# Mutating a minibinder against a LytR/AlgR family response regulator

The target is a LytR/AlgR family response regulator transcription factor from Bacteroidota.

Target sequence: MEFPVSGNSFVVADAGINNYVGKRSFLVHKRNKYYTVPTDQVAYFYISHEIPVLVTYDRQEYFVNYSLESLQQMLTGRQFYRLNRQYLVSFNAIKEIEHYFARKLLVALTIPTKEKLLVSKEKASSFLKWLENR

Starting binder sequence: SDSPEAKRRKRRAKRAVRKLKAQGVLDDEIARAIIVGVDAATDRAAARRAVRRLRRLRRETDSLLAKFILKNAIKLVRRNKLKNLEFFLEKMAA

Computed backbone of the complex, before any changes:
Amino acid sequence: MEFPVSGNSFVVADAGINNYVGKRSFLVHKRNKYYTVPTDQVAYFYISHEIPVLVTYDRQEYFVNYSLESLQQMLTGRQFYRLNRQYLVSFNAIKEIEHYFARKLLVALTIPTKEKLLVSKEKASSFLKWLENR
Amino acid sequence: SDSPEAKRRKRRAKRAVRKLKAQGVLDDEIARAIIVGVDAATDRAAARRAVRRLRRLRRETDSLLAKFILKNAIKLVRRNKLKNLEFFLEKMAA
């Protein structure tokens, strides 16, 4: 049975990528080399200079060819949360959350980020529920 | 007419493209087209012309890495995002 995929190729699969586990790995490149990065090694994605970047727990960065919106569709919502327009983070990457000005939440990850990660007041309740519903 | 900053960014971006060619990542035709795109990234009409060629090359190449570079170059040239284009090309070449 062929598994149709958005944007262009057939993959023969018994189960849909988006049903239970979502996308399991990324083929990424740096210079003239290719690397396979398992999804469970991804701490977060962010936008750098309008280009999506995959960041691993060992702090390697790779450009990826998917928007954060597309990544949300490909990855399980149980495991990844869209904090804001710029960041899509793994549950396992979240270290602590504290209250911040204007009823926002400040999120600290287990690895450094280039900027403070804020969750808007409008999303704060949804984010906390997402963290609890495990 | 380019500002001194734009001229500097174009030089750096073109140097990155030549490095990618030397690394075997881009063939000569693609590298030349991206260089034209870099020069065009400050001129809306030139950007439109450059993007048409870059899109054709993206469809024609069998290189996944070249397709990735072309996809992002097309986006940044079309939007006149020279600073972002320089950053992207330099990071790919580094």
């Amino acid at each position: 049975m062929e598994f149709p995929v958005s944007g262009n190729s057939f993959v023969v699969a018994d189960a849909g990528i988006n049903n239970y586990v979502g996308k399991r790995s990324f083929l990424v490149h740096k210079r003239n080399k290719y690397y396979t990065v398992p999804t469970d090694q991804v701490a977060y994605f962010y936008i750098s200079h309008e280009i999506p970047v995959l960041v691993t727990y060992d702090r390697q960065e790779y450009f990826v060819n998917y928007s954060l919106e597309s990544l949300q569709q490909m990855l399980t919502g149980r495991q990844f949360y869209r904090l804001n327009r710029q960041y899509l983070v793994s549950f396992n990457a979240i270290k602590e959350i504290e209250h911040y000005f204007a009823r926002k939440l400040l999120v600290a990850l287990t690895i450094p980020t280039k900027e403070k990660l804020l969750v808007s007041k409008e999303k704060a309740s949804s984010f906390l529920k997402w963290l609890e519903n495990r | 007419s380019d500002s001194p900053e734009a001229k500097r960014r174009k030089r750096r971006a073109k140097r990155a493209v030549r490095k990618l060619k030397a690394q075997g990542v881009l063939d000569d035709e693609i590298a030349r087209a991206i260089i034209v795109g870099v020069d065009a990234a400050t001129d809306r009409a030139a950007a439109r012309r450059a993007v048409r060629r870059l899109r054709r090359l993206r469809r024609e190449t069998d290189s996944l890495l070249a397709k990735f570079i072309l996809k992002n170059a097309i986006k940044l040239v079309r939007r006149n995002k020279l600073k972002n284009l320089e950053f992207f090309l330099e990071k790919m070449a580094a």

All structures and outcomes here come from computed predictions, not from measurements of binding.

## Asn72 to Gly

Asn72, in helix 4 of the binder, rests against target Ile51. With Asn72 to Gly applied, binding is predicted to be reduced, and the starting design remains the running best. The variant cannot be placed reliably on the target. Glycine removes the side chain and tends to loosen helices, and either effect could be responsible.

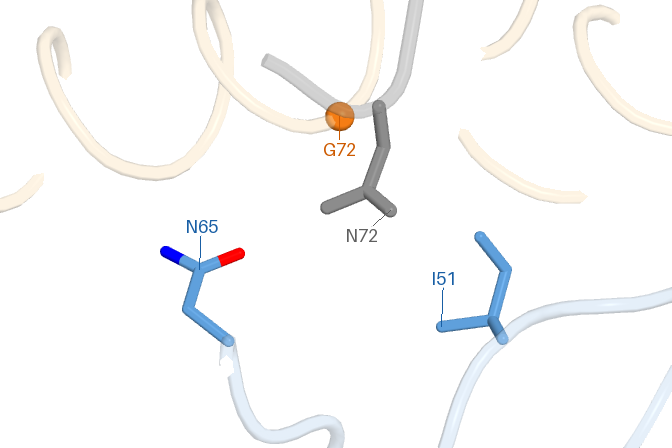
Asn72 to Gly beside target Ile51 and Asn65, with the old side chain gray, the new one orange and target residues blue. Here and below, any dashes link polar atoms that lie close in one sampled model; the discussion ignores those that don't recur across predictions.

## Phe88 to Ser

Binder Phe88, in helix 5, lies against target Ile51 and Phe63. Mutation to Ser is predicted to be unfavorable and is dropped. No dependable binding mode emerges, probably because a small polar side chain cannot cover these hydrophobic residues.

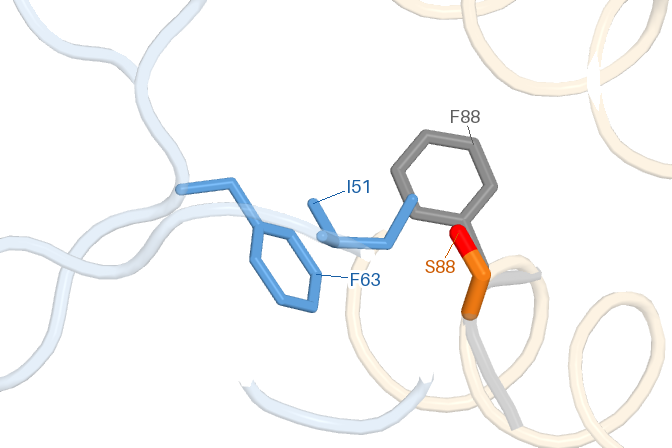
Phe88 to Ser, overlaid on the earlier design's pose, with target Ile51 and Phe63.

## Asn72 to Asp and Phe88 to Trp

This variant changes both of those binder neighbors of target Ile51, making Asn72 acidic and enlarging the ring of Phe88. The computed outcome is a loss of binding, so neither mutation is kept. The arrangement of the complex is uncertain. A charge beside a nonpolar surface or an oversized ring could be at fault, but their effects cannot be separated.

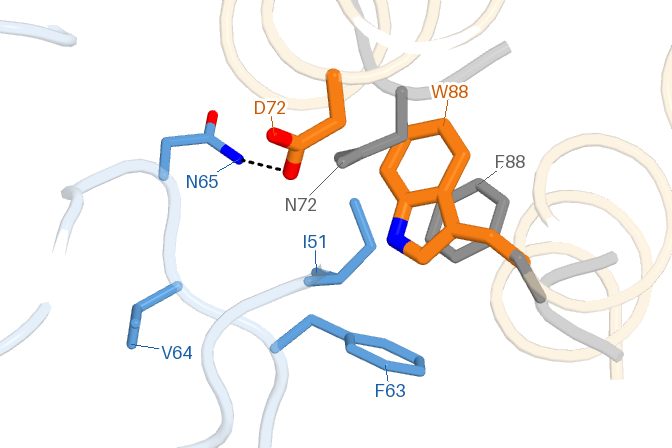
Phe88 to Trp and Asn72 to Asp, with target Ile51, Phe63, Val64 and Asn65.

## Asn84 to His

Binder Asn84, in helix 5, touches target His49 and hydrogen bonds to its backbone and to target Glu50. With His in its place, binding is expected to be maintained, and the running best is unchanged. His84 lies against the same residues without the hydrogen bonds, so ring packing may roughly compensate for them.

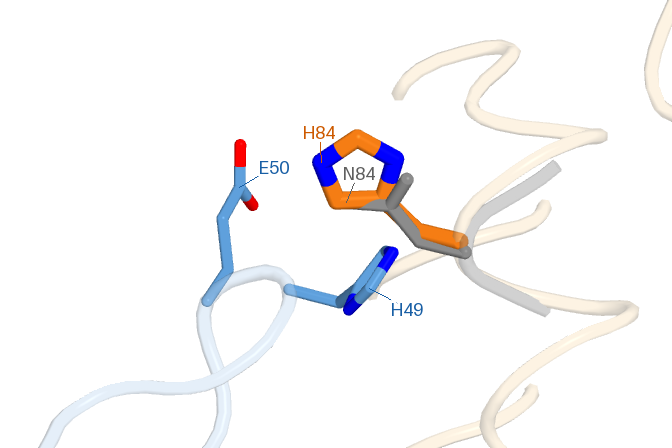
Asn84 to His, with target His49 and Glu50.

## Phe68 to Gly and Ala94 to Gln

Binder Phe68, in helix 4, contacts target His29, Phe63, Val64 and Asn65. Ala94, at the binder's C terminus, makes a backbone hydrogen bond to target Arg31. Mutating them to Gly and Gln is predicted to be favorable, and this variant becomes the running best.

Gly68 only grazes target Asn65, as Gln94 does target Arg31. Binder Leu76 now meets target Ile51, but binder Val25 loses its packing against target Asn32. Hydrogen bonds from binder Leu65 to target Tyr34 and from binder Lys71 to the side chain of target Asn65 also disappear. These changes, mostly losses, do not explain the gain, and neither mutation can be credited alone.

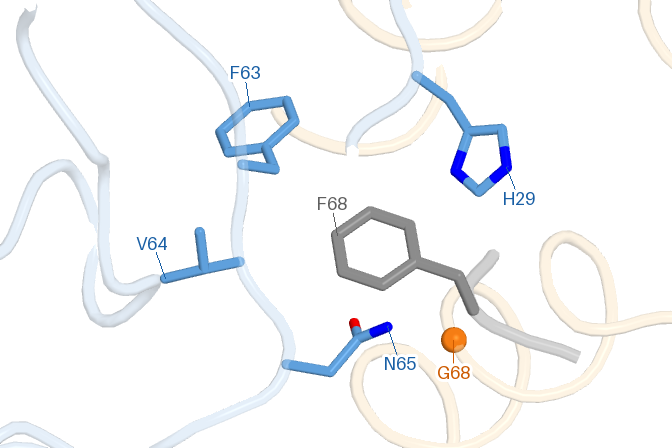
Phe68 to Gly, with target His29, Phe63, Val64 and Asn65.

## Phe87 to Leu

Binder Phe87, in helix 5, sits against target His49. The predicted outcome of mutation to Leu is a large loss of binding, and Phe87 stays. The variant has no reliable placement. Since leucine is also hydrophobic, the result suggests that target His49 needs the reach or flat face of an aromatic partner.

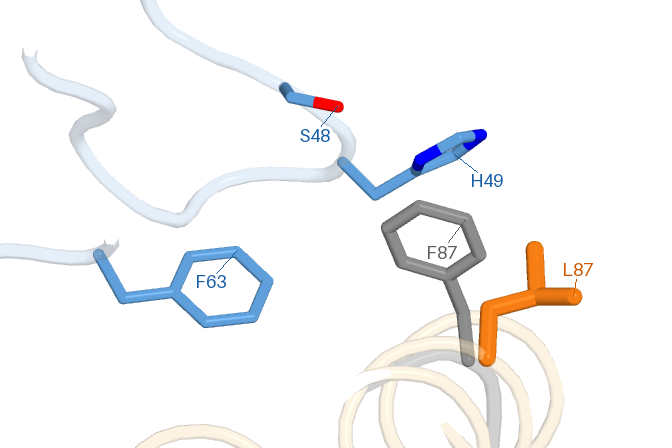
Phe87 to Leu, with target Ser48, His49 and Phe63.

## Val25 to Ile

In the running best, Val25 lies in a binder loop and only brushes target Asn32. With Val25 to Ile applied, modelled binding is about the same, and the mutation is not adopted. The longer side chain reaches target His29, but this contact apparently adds little.

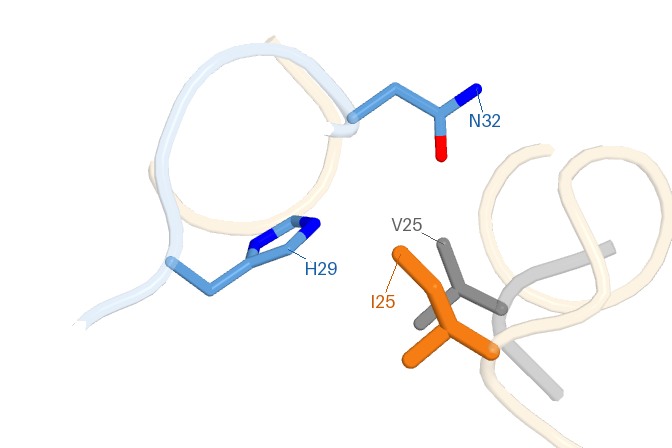
Val25 to Ile, with target His29 and Asn32.

## Leu76 to Met

Binder Leu76, in helix 4, leans on target Ile51. Mutation to Met is computed to be unfavorable, so Leu76 remains. The prediction leaves the new contacts unresolved. Compact, branched leucine may fit this space better than a longer, more flexible chain.

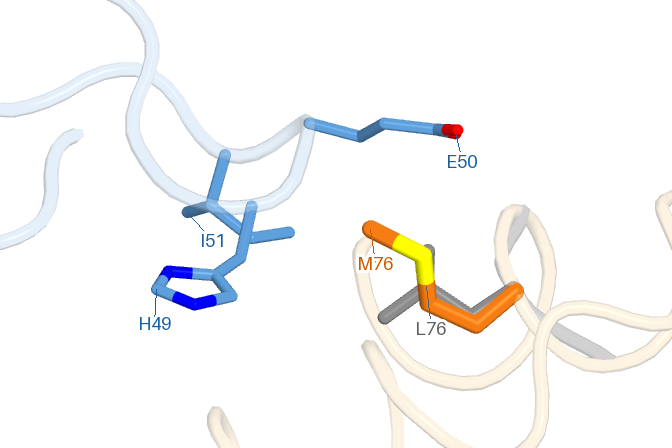
Leu76 to Met, overlaid on the earlier design's pose, with target His49, Glu50 and Ile51.

## Leu76 to Tyr and Phe88 to Tyr

Binder Leu76 and Phe88 both touch target Ile51, and Phe88 also meets target Phe63. The expected outcome of placing Tyr at both positions is a loss of binding, and the variant is set aside.

Both tyrosines preserve the packing. Tyr76 also hydrogen bonds to the backbone of target His49, while binder Asn84 loses its own bond to that backbone. The new bond may therefore be only an exchange, bought at the cost of bringing hydroxyl groups near a hydrophobic patch.

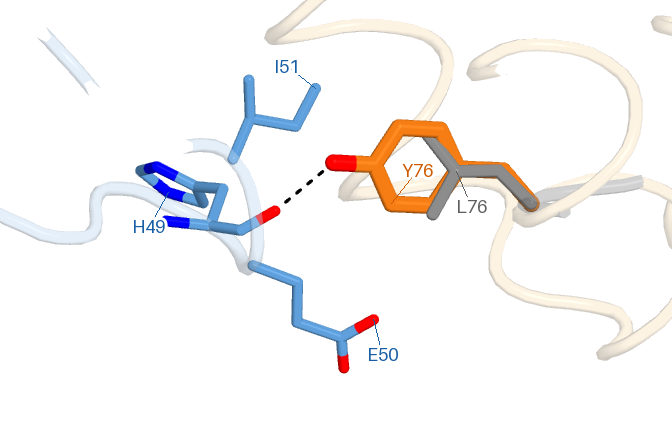
Leu76 to Tyr, with the old binder overlaid on the new pose beside target His49, Glu50 and Ile51.

## Lys81 to His

Lys81, in the loop between binder helices 4 and 5, lies along target Glu50 and forms a salt bridge with it. Mutation to His is predicted to be strongly favorable and joins Gly68 and Gln94 in the running best.

His81 keeps the packing and replaces the salt bridge with a hydrogen bond. Binder Leu76 moves its contact from target Ile51 to Glu50, and binder Asn84 loses its bond to the backbone of target His49. Binder Arg79 already pairs with the glutamate's charge, so a less flexible hydrogen bonding partner may be worth more here than another cation.

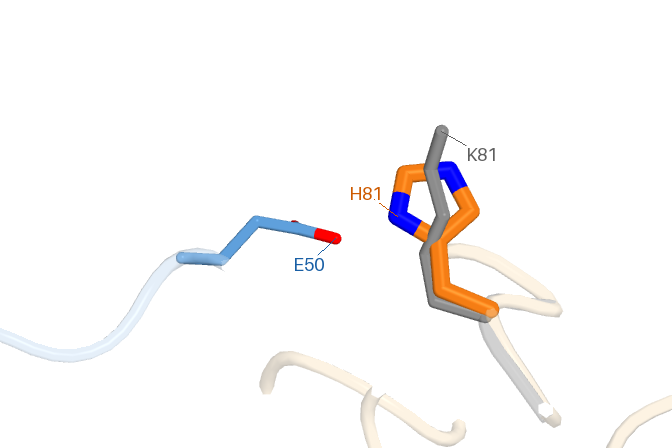
Lys81 to His, with the old binder overlaid on the new pose beside target Glu50.

## Asn72 to Gln and Arg79 to Met

In binder helix 4, Asn72 contacts target Ile51 and Arg79 forms its salt bridge with target Glu50. With Gln and Met in these positions, predicted binding is greatly reduced, and both are discarded. No trustworthy complex emerges. Methionine cannot form the salt bridge and glutamine may be too long for its site, though the share of each is unknown.

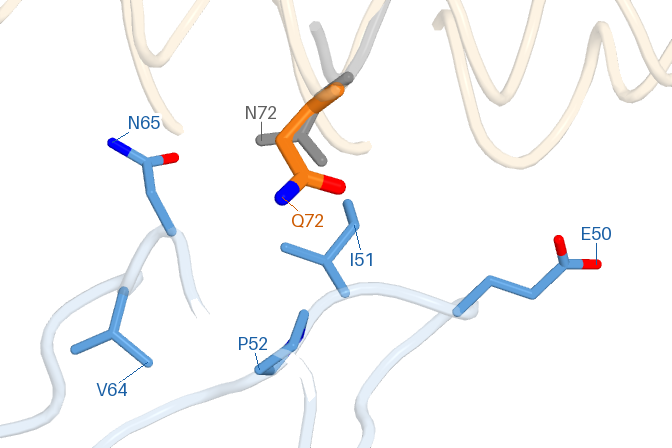
Asn72 to Gln, with target Glu50, Ile51, Pro52, Val64 and Asn65.

## Gln23 to Glu and Leu65 to Lys

Binder Gln23, in helix 1, scarcely reaches target Asn32, while binder Leu65, in helix 4, rests on target Val5 and His29. Mutating them to Glu and Lys is computed to be strongly unfavorable, and the running best stands.

The binder shifts on the target. Glu23 makes a backbone hydrogen bond to target Asn32, and Lys65 bonds to the same residue while lying against target His29 and Tyr34. Binder Met92 also reaches target His29. Added contacts thus need not mean a better design. One possible cause of the loss is a charge placed where leucine supplied nonpolar packing.

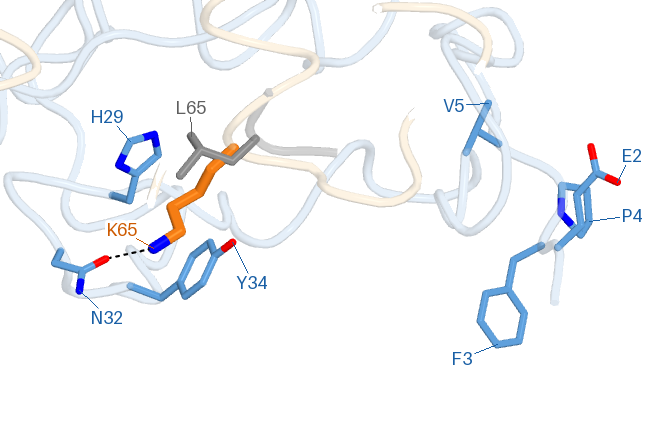
Leu65 to Lys, with target Glu2, Phe3, Pro4, Val5, His29, Asn32 and Tyr34.

## Asn80 to Arg

Asn80, in a binder loop, has no lasting contact with the target. The predicted outcome of mutation to Arg is no real change in binding, so Asn80 is retained. Arginine finds no consistent partner either, which probably explains why the added charge matters so little.

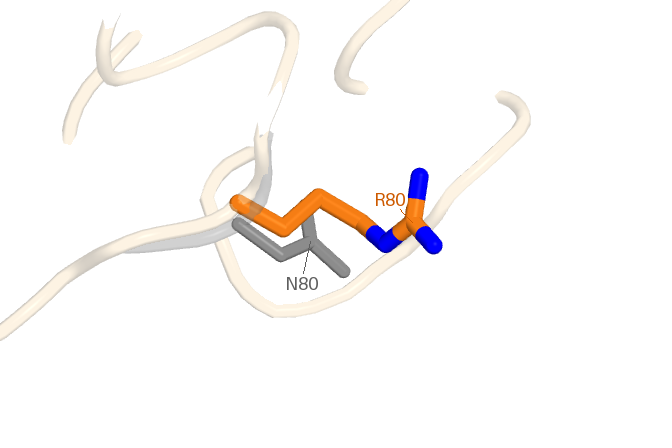
Asn80 to Arg, with no target residue near enough to be drawn.

## Ser63 to Thr and Asn84 to Lys

Binder Ser63, in a loop, hydrogen bonds to target Glu2. Binder Asn84 touches target His49 and hydrogen bonds to target Glu50. With Thr and Lys substituted, binding is expected to be much reduced, and neither is carried forward. The binder's position becomes uncertain. Lysine may fit poorly where Asn and His both served, despite the nearby glutamate, but the added branch of Thr63 could also contribute.

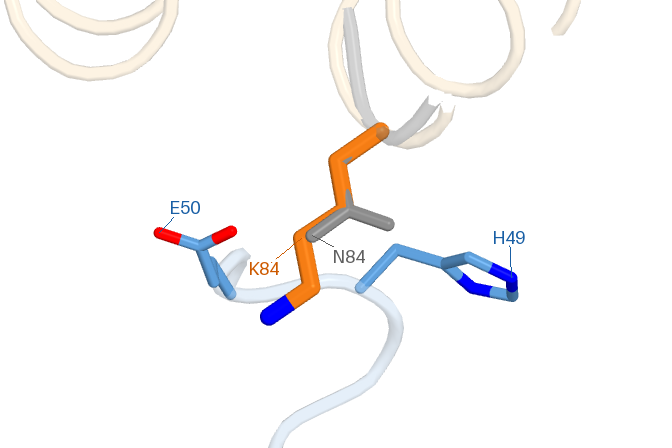
Asn84 to Lys, overlaid on the earlier design's pose, with target His49 and Glu50.

## Gln23 to His

Binder Gln23, with its marginal contact to target Asn32, now changes alone. Mutation to His has essentially no predicted effect and leaves the running best in place. Histidine likewise only skims that residue, suggesting that neither side chain contributes much.

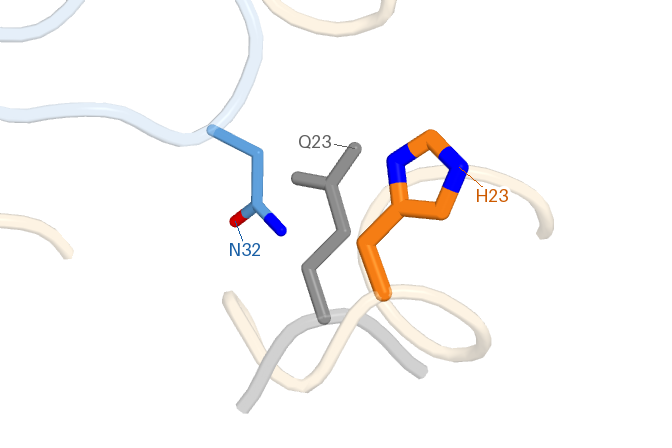
Gln23 to His, with target Asn32.

## Leu65 to Asp and Leu76 to Arg

Both of these leucines in binder helix 4 become charged: Leu65, which contacts target Val5 and His29, and Leu76, which contacts target Glu50. The modelled outcome is a large loss of binding, and the leucines stay. No convincing binding mode is found. Arginine could in principle pair with the glutamate, but lost nonpolar packing at either site, or aspartate's poor fit to a helix, may outweigh that.

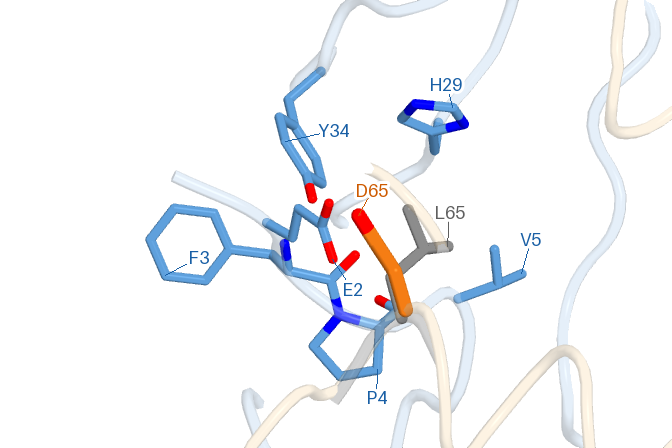
Leu65 to Asp, overlaid on the earlier design's pose, with target Glu2, Phe3, Pro4, Val5, His29 and Tyr34.

## Gly68 to Phe and Phe87 to Trp

Binder Gly68, which hardly contacts target Asn65, reverts to Phe, while binder Phe87, against target His49, becomes Trp. The pair is predicted to be favorable and gives a new running best.

The binder repositions, with Phe68 against target His29, Phe63 and Asn65, and Trp87 spanning target His49 and Phe63. Binder Val25 and Leu65 gain packing against target Asn32, and binder Leu64 against target Tyr34. Broader aromatic coverage plausibly helps, although neither mutation is tested alone.

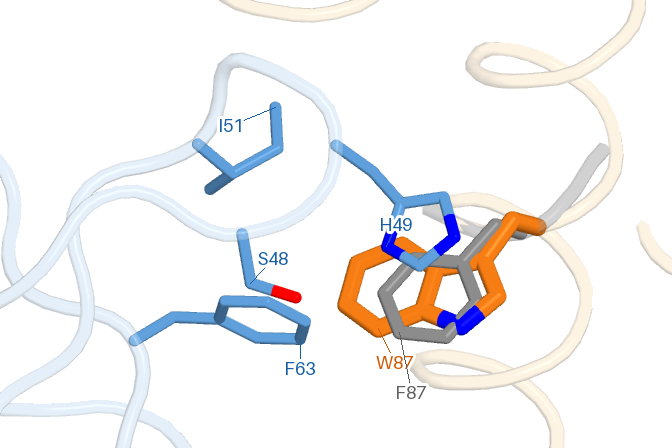
Phe87 to Trp, with target Ser48, His49, Ile51 and Phe63.

## The overall best design

Final binder sequence: SDSPEAKRRKRRAKRAVRKLKAQGVLDDEIARAIIVGVDAATDRAAARRAVRRLRRLRRETDSLLAKFILKNAIKLVRRNHLKNLEWFLEKMAQ

This design differs from the start by Lys81 to His, Phe87 to Trp and Ala94 to Gln. It is predicted to bind far better, and its interface is modelled with confidence.

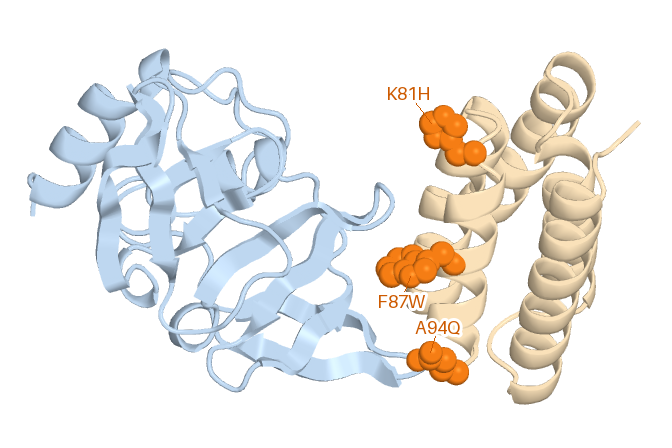
The final complex, with the target pale blue, the binder pale orange and side chains that differ from the start as orange spheres.

## What this target wants from a binder

The predictions favor an interface carried by binder helices 4 and 5 and the loop between them. Over target His49, Ile51 and Phe63, they favor aromatic side chains: Trp or Phe at binder position 87 and Phe at 88, with Asn72 alongside. Around target Glu50 they favor binder His81, the only mutation to give a predicted gain by itself, together with Arg79, Leu76 and Asn or His at 84.

Near target His29 and Tyr34, the favored designs keep binder Leu65. Position 68 is less settled, since removing and restoring its ring each accompany a gain. Binder positions 23, 25 and 80 accept the single mutations tried without benefit.

The predictions disfavor shrinking binder residues 72, 87 or 88 and replacing Leu76. They also disfavor variants that add charge at 65, 72, 76 or 84, or remove it at 79, although that evidence comes only from paired mutations.